# Mutating a minibinder against a YafO family toxin

The target is a YafO family toxin from a type II toxin-antitoxin system of Enterobacterales, and the sequence used may be just one domain of it. The site is a beta strand with the loops and helices around it.

Target sequence: MARVSIHSSLNNSAFIQGLARELSLYLNGISLSGRLGRNGGFERNNSAQTSGILKIHFKAPGEGFWTDAMRQSTRTSNNYIVYARHWDKADAFQIIAVIAPDAHETADALLPRIIDITEQDFHSLSESQIDRLEHY

Starting minibinder, 74 residues: MRVSIPLPDGTYFNVEYFGPDDPRHRALAAVSPPADDPPRGLLVIRFPRPVRTREELARASRAFARRFGFAVAD

Predicted complex (target, then binder):
């Protein structure tokens, strides 16, 4: 059962908290919000793959949602939630970065920094530290 | 160029603008406590036009923070 937390540098955002709840429902196979879209990794970046870095497209505030008729793979936008799967606790995920707009043009250049944050602040956490995070 | 916008809980929405030479007018933002090291998280934003003054950066940063659901003080 997937558990989704938010990196502390993104705290105090009701919008990002809502995204985390919707991401949690998606990762648990319960539903796909009309605000969430195409998911994937960074297949051309070996370090990002090793660090478990993933992305999912999303609708920014004020943008219209995708309809249920649209397949997830066709739901593309220029906004990414960048999140990570914990290296040891396979059910733990954390939102590390939000890029909006220009995510397609920007994300690859920021991967080294995203990876560093993930390794230092999320992958370093013990099981008890993960259990104490707020999960959405 | 940098601005720090206080939040009601005593943390700050910190913005570091890449500068007027950045072709995409991007900035990095993060929430941090006031007494700690610089924030390590990554909220990436783009302004619709170049930002040239600290006052413009503060205004644009507050607008972005409100749009993305941060409880920025008025």
């Amino acid at each position: 059962m997937a558990r989704v937390s938010i990196h502390s540098s993104l705290n105090n955002s009701a919008f990002i908290q809502g995204l985390a709840r919707e991401l949690s429902l998606y990762l648990n196979g319960i539903s796909l919000s009309g605000r969430l879209g195409r998911n994937g990794g960074f297949e051309r970046n070996n370090s990002a793959q090793t660090s478990g870095i993933l992305k999912i497209h999303f609708k920014a505030p004020g943008e219209g949602f995708w309809t249920d008729a649209m397949r997830q793979s066709t739901r593309t936008s220029n906004n990414y939630i960048v999140y990570a799967r914990h290296w040891d606790k396979a059910d733990a995920f954390q939102i590390i970065a939000v890029i909006a707009p220009d995510a397609h043009e920007t994300a690859d250049a920021l991967l080294p920094r995203i990876i560093d944050i993930t390794e230092q602040d999320f992958h370093s956490l013990s099981e008890s530290q993960i259990d104490r995070l707020e999960h959405y | 160029m940098r601005v720090s916008i206080p939040l009601p809980d005593g943390t700050y929405f910190n913005v570091e603008y890449f500068g007027p030479d950045d072709p995409r007018h991007r900035a990095l933002a993060a929430v941090s406590p006031p007494a700690d090291d610089p924030p390590r998280g990554l909220l990436v934003i783009r302004f619709p036009r170049p930002v040239r003054t600290r006052e413009e950066l503060a205004r644009a940063s507050r607008a972005f923070a409100r749009r993305f659901g941060f409880a920025v003080a008025d």

At the outset, binder L42 and V44, in the fourth strand, pair backbone to backbone with target V98 and A100. The binder's helix and the loop after it lie against target N12 to I16, F58 and P61.

All structures and outcomes here come from computational prediction, and none has been checked by experiment. Each mutant is compared with the parent sequence, meaning the best design up to that point.

## 1. F68->W

Binder F68, on the helix, rests against target F15, F58, P61 and A100, and its backbone hydrogen-bonds to S13. With tryptophan the design ranks better and becomes the parent sequence. W68 keeps those contacts and adds target I16 and V98, so the larger ring probably fills this hydrophobic pocket more fully.

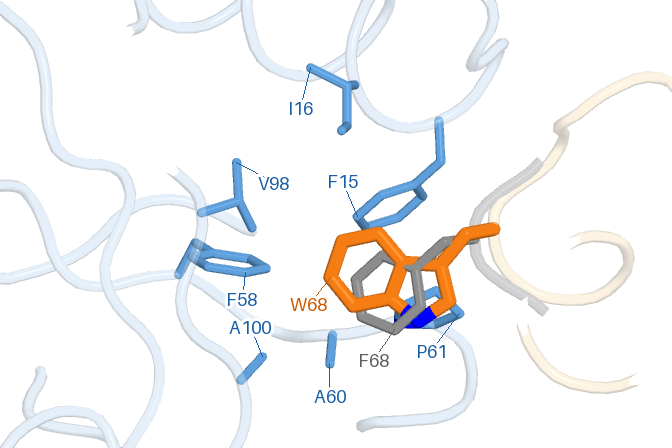
F68->W among target F15, I16, F58, P61, V98 and A100, with the old side chain gray, the new one orange and target residues blue. Here and below, any dashes link polar atoms that lie close in one sampled model; the description keeps to bonds found in a majority of the models.

## 2. V31->S/R40->K

Binder V31, in the third strand, touches target S9 and pairs with its backbone. Binder loop residue R40 makes a backbone hydrogen bond to S9 and a salt bridge to target D121. The mutant ranks far worse, and the model cannot place it reliably. Serine's lower strand propensity or lysine's shorter reach could be responsible.

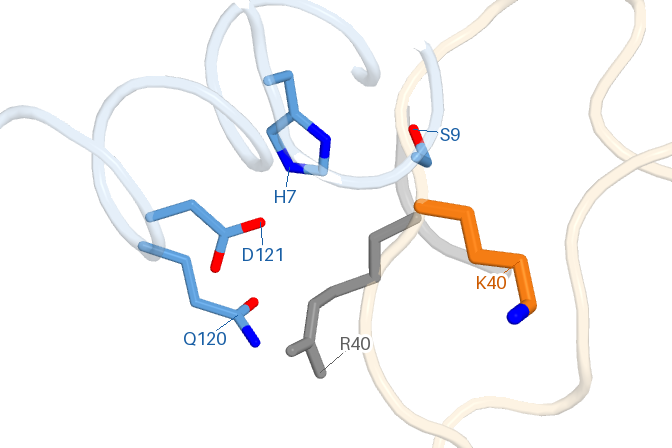
R40->K beside target H7, S9, Q120 and D121.

## 3. R40->K/L43->V

The same replacement of R40, the partner of target D121, now comes with a mutation of binder L43, which lies on target V98. The modelled interface deteriorates sharply. K40 only grazes target R113 and I117, V43 hardly reaches L10 and V98, and binder V44 loses its backbone bond to A100. Both the lost salt bridge and the looser strand pairing may contribute.

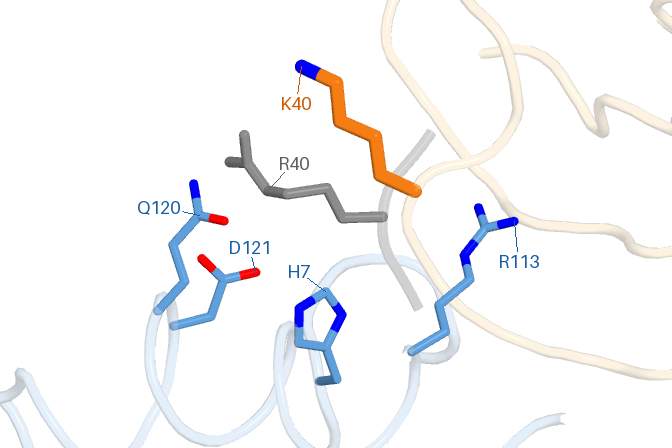
R40->K with target H7, R113, Q120 and D121.

## 4. L43->A/F70->S

Binder L43 contacts target V98, while F70, in the loop after the helix, covers target N12 and S13. By the model, this mutant is far less likely to bind. No dependable binding mode emerges, plausibly because two hydrophobic side chains are cut back at once.

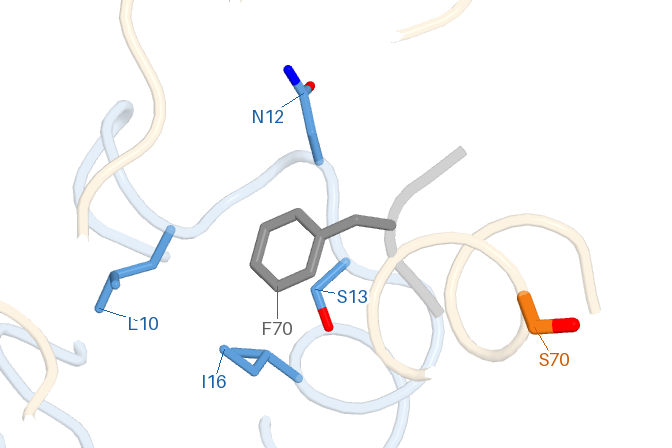
F70->S, laid onto the parent sequence's pose, near target L10, N12, S13 and I16.

## 5. V31->L/L42->Y

Binder V31 pairs with target S9, and binder L42 tucks against target A97 and the helix residues R113 and I117. The modelled interaction gets much weaker, leaving the binder's position uncertain. Tyrosine may be too bulky for the space between strand and helix, though leucine could also disturb the third strand.

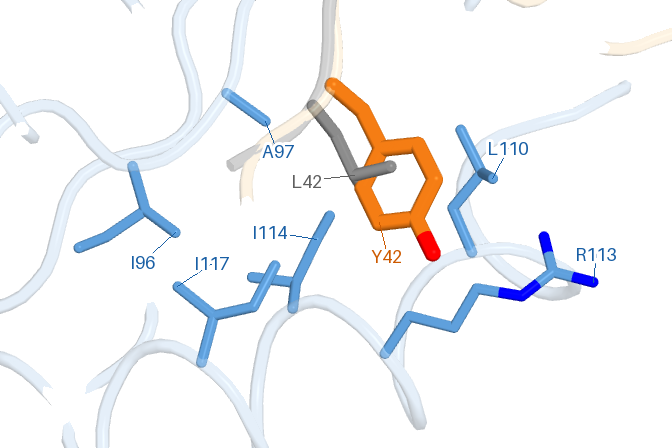
L42->Y among target A97, L110, R113, I114 and I117.

## 6. P8->E/F64->E

Neither binder P8, in a loop, nor F64, in the helix, touches the target consistently. The modelled interface improves, and both mutations pass into the parent sequence. The glutamates make no lasting contact either. Binder R67 gains a hydrogen bond to the backbone of target P61 and W68 loses touch with target I16, but these shifts do not clearly explain the gain.

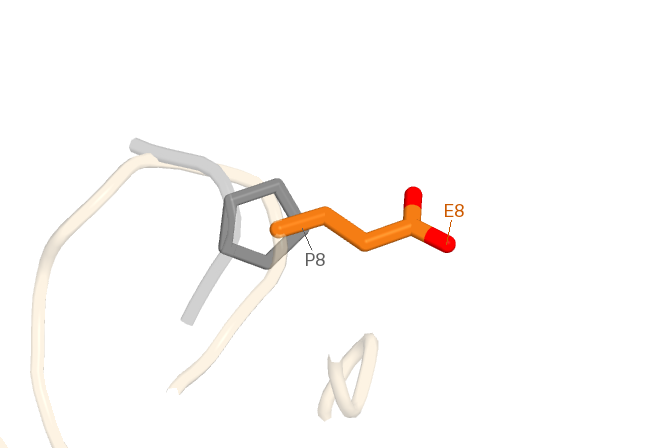
P8->E, with no target residue near enough to draw.

## 7. L42->W/R67->L

Binder L42 sits against target A97, R113 and I117, and R67, on the binder helix, both touches and hydrogen-bonds to target P61. This pair ranks worse. W42 keeps the strand pairing and meets target L110, R113, I114 and I117 but leaves A97, while L67 touches P61 without the hydrogen bond. Either the oversized ring or the missing bond could account for the drop.

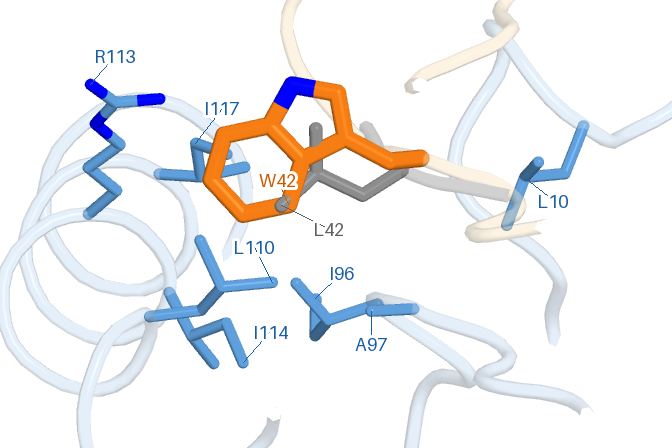
L42->W beside target A97, L110, R113, I114 and I117.

## 8. D9->I/W68->I

Binder loop residue D9 hydrogen-bonds to target N12, and W68 occupies the pocket of target F15, F58, P61, V98 and A100. Binding becomes far less likely by the model, which finds no trustworthy arrangement. Isoleucine offers neither a polar group nor a broad aromatic face, and either loss might matter.

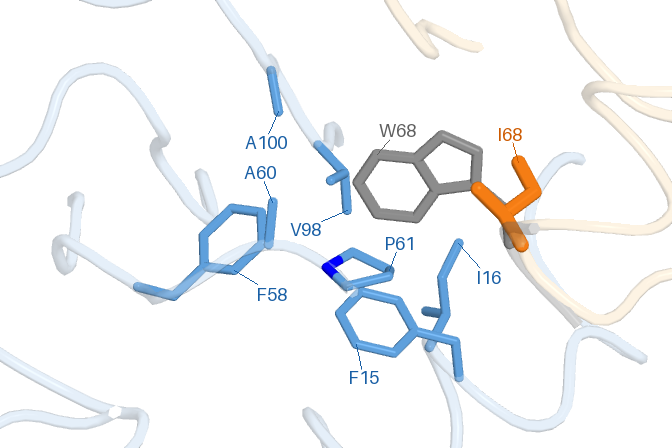
W68->I among target F15, F58, P61, V98 and A100.

## 9. L28->I/W68->F

Binder L28, in the third strand, only brushes target L110 and R113, and W68, in the pocket by target F15, reverts to phenylalanine. The ranking is about level, so the parent sequence keeps L28 and W68. I28 skims R113, and F68 touches F15 and P61 while holding the backbone bond to target S13. Either aromatic ring seems workable in this background, unless I28 masks a difference.

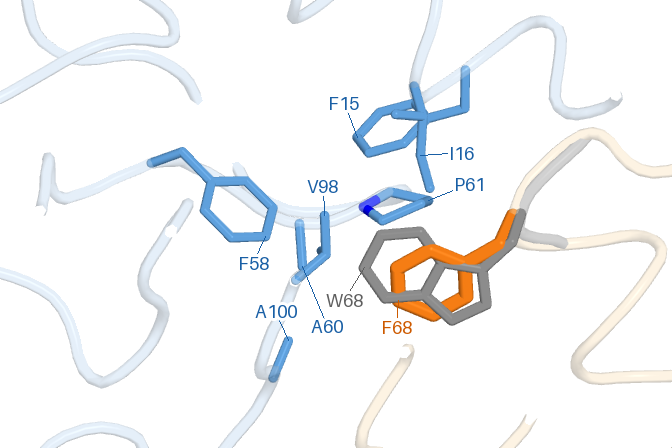
W68->F with target F15, F58, P61, V98 and A100.

## 10. A30->S/P34->R

Binder A30, in the third strand, lightly touches target S9, and loop residue P34 has no regular partner on the target. The modelled interaction gets stronger, and this becomes the parent sequence. S30 is just as peripheral, R34 finds no steady partner, and binder T11 loses its hydrogen bond to target N12. The contacts leave the improvement unexplained.

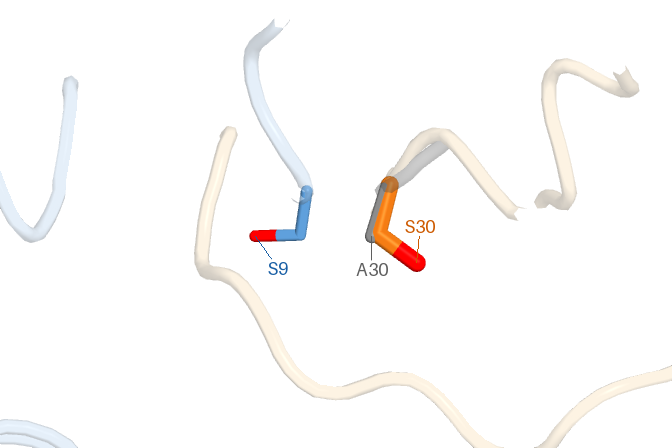
A30->S next to target S9.

## 11. G69->S

Binder G69, just past the helix, shares a backbone hydrogen bond with target A14. Serine leaves the modelled interaction essentially unchanged and is not adopted. It preserves the bond and adds contact with target A14 and F15, suggesting room for a small side chain but little reward.

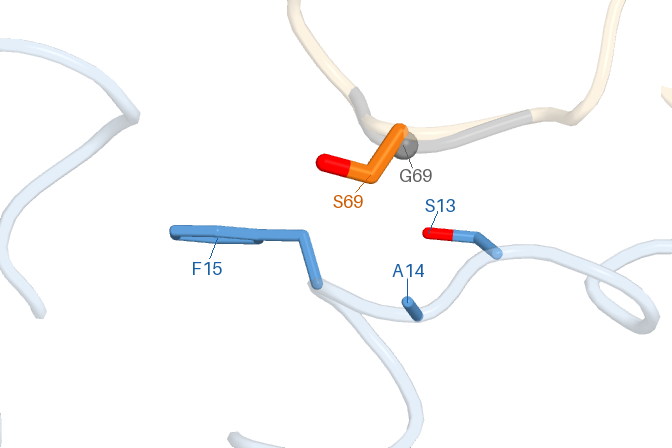
G69->S beside target S13, A14 and F15.

## 12. G41->D/G69->A

Both binder loop glycines use their backbones, G41 bonding to target S9 and G69 to A14. The mutant ranks far worse. A69 behaves much like the tolerated serine, which casts suspicion on D41. The aspartate trades the S9 bond for a salt bridge with target R113, and binder L42 shifts from target A97, L110 and R113 toward H7, S9 and L10. A new salt bridge evidently need not mean a better design.

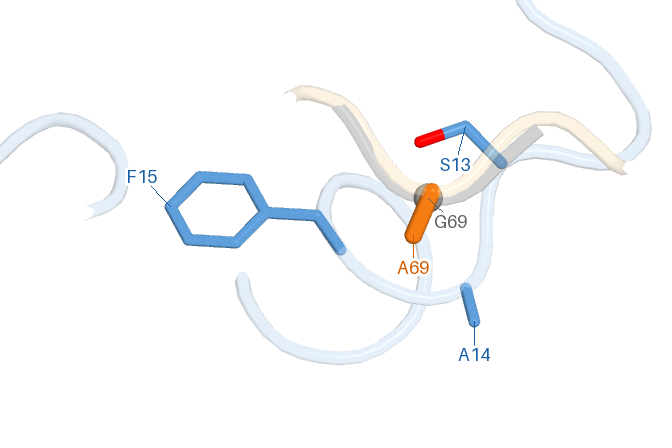
G69->A beside target S13, A14 and F15.

## 13. R24->K/G41->P

Binder loop residue R24 touches target D102 and forms a salt bridge with E105, while G41 bonds to target S9. The ranking barely moves, and the parent sequence stays. K24 pairs with both acids, and P41 lies against target L110, R113 and I117. Binder L42 loses the same three contacts as in the previous mutant, so that loss alone is not decisive. Proline's nonpolar ring or the extra salt bridge may compensate.

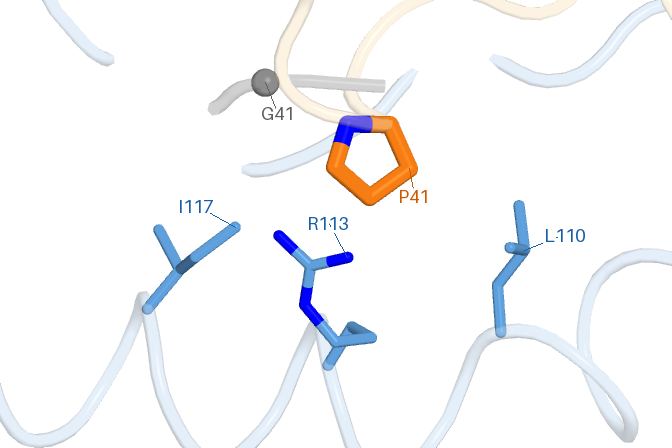
G41->P near target L110, R113 and I117, with the old binder laid onto the new pose.

## 14. F70->S

Binder F70, which covers target N12 and S13, is now mutated alone. The modelled interface deteriorates severely. S70 hydrogen-bonds to N12 and a few contacts appear elsewhere, but binder L42 comes away from target A97, L110 and I114. The ring probably helps seat the whole binder, and its removal may also explain much of mutant 4.

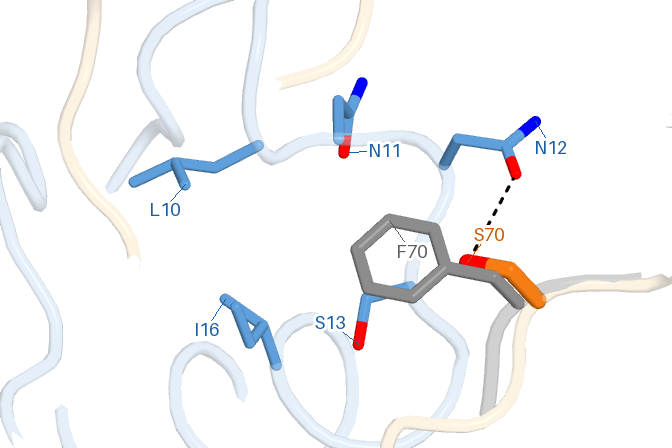
F70->S among target L10, N11, N12, S13 and I16.

## 15. D9->N

Binder D9 hydrogen-bonds to target N12. With asparagine, the design is about as likely to bind by the model, and the parent sequence retains aspartate. N9 makes the same bond, so the negative charge appears dispensable.

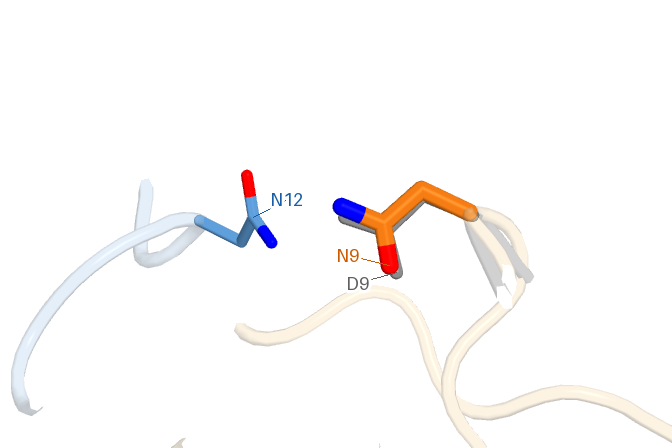
D9->N facing target N12.

## 16. G41->R/L42->V

Binder G41 bonds to target S9, and its neighbour L42 is surrounded by target A97, L110, R113, I114 and I117. A much weaker modelled interaction results. R41 brings its positive charge close to target R113, while V42 keeps the backbone bond to V98 but now touches S9 and L10. Repulsion and a side chain too short for the groove are both plausible causes.

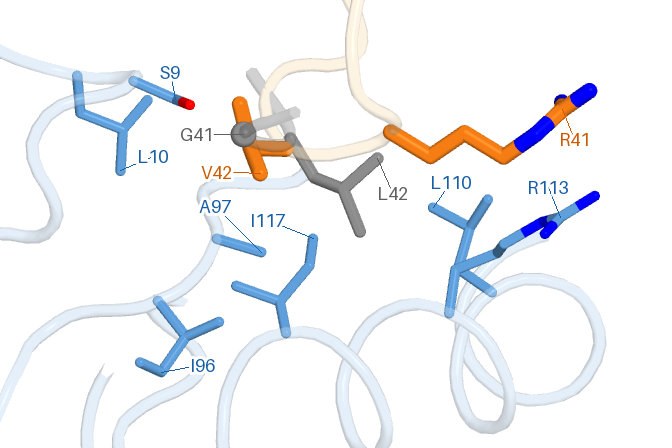
G41->R/L42->V with target S9, L10, A97, L110, R113 and I117.

## 17. R24->D/F70->L

Binder R24 faces the acidic target pair D102 and E105, and F70 lies over target N12 and S13. The mutant ranks worse. L70 keeps both contacts, whereas D24 loses the salt bridge and puts a negative charge beside D102. The charge reversal is the likelier cause, although binder L42 also loses target L110 and I114, as it did when F70 alone became serine.

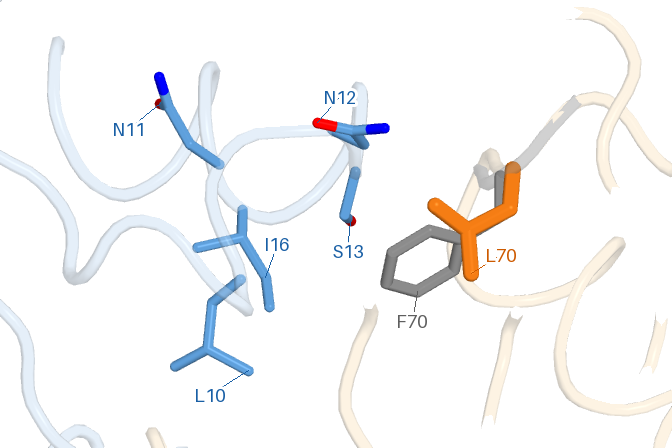
F70->L among target L10, N11, N12, S13 and I16.

## 18. R46->W

Binder R46, in the fourth strand, leans on target P101 and forms a salt bridge with D102. Tryptophan weakens the modelled interaction. It still touches P101, but the salt bridge is gone and binder V44 loses its backbone bond to target A100. The charge pair probably helps fasten this end of the strand.

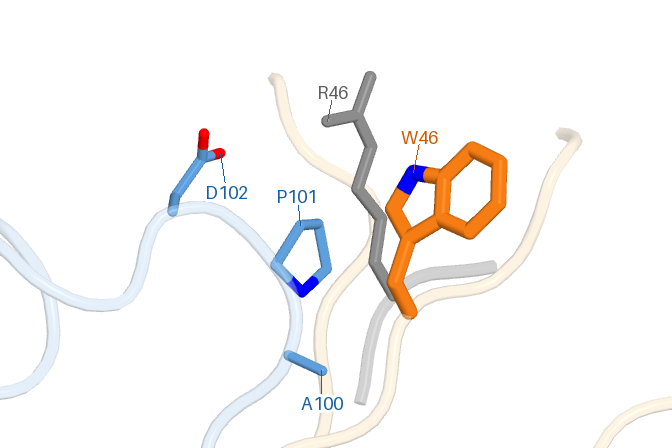
R46->W beside target A100, P101 and D102.

## 19. R67->A/F70->S

Binder R67 hydrogen-bonds to the backbone of target P61, and F70 rests on target N12 and S13. By the model, the mutant is much less likely to bind. A67 scarcely reaches P61, and S70 bonds to the backbone of N12. Since F70->S was very costly alone, it could explain the result, leaving the share of R67->A unknown.

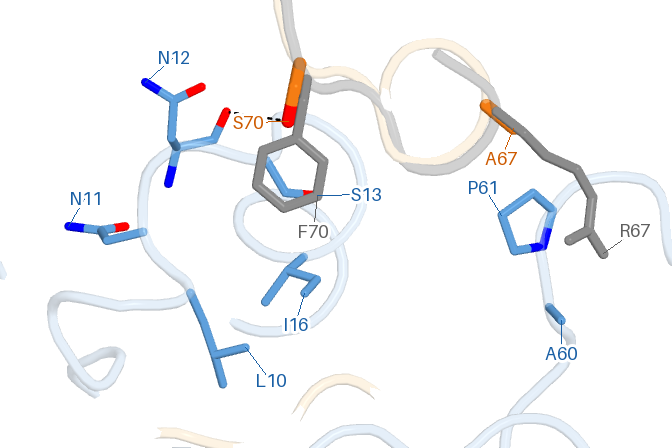
R67->A/F70->S with target N12, S13, I16, A60 and P61.

## What the predictions favor

The best design is mutant 10, which carries P8->E/A30->S/P34->R/F64->E/F68->W. It ranks far better than the start, and its interface is predicted with confidence. Only F68->W was tested alone; the other four came in pairs and make little or no contact with the target.

Final sequence: MRVSIPLEDGTYFNVEYFGPDDPRHRALASVSPRADDPPRGLLVIRFPRPVRTREELARASRAEARRWGFAVAD

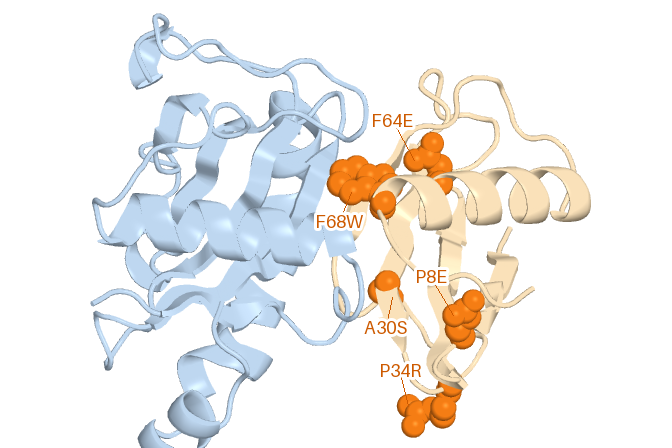
The final complex, with the target pale blue, the binder pale orange and side chains that differ from the start as orange spheres.

The predictions favor a binder held by backbone pairing: binder L42 and V44 with target V98 and A100, V31 with target S9, and G69 with target A14. Around that frame they prefer hydrophobic side chains of the right size. Leucine at binder position 42 suits the groove between target A97 and the helix bearing L110 to I117, and leucine at 43 covers V98. Every mutant that changed either ranked lower, though always with a second mutation. Position 68 does best with an aromatic ring in the pocket by target F15 and P61, and position 70 with phenylalanine over N12 and S13.

At the rim, the model favors positive side chains at binder positions 24 and 46, facing target E105 and D102, and arginines at 40 and 67, reaching target D121 and the P61 backbone. Binder position 9 accepts aspartate or asparagine, and 69 glycine or serine. The clearest things to avoid are serine at 70 and losing the salt bridge at 46. The paired mutations also argue against either charge at 41, an acid at 24, and a larger or smaller replacement for leucine at 42.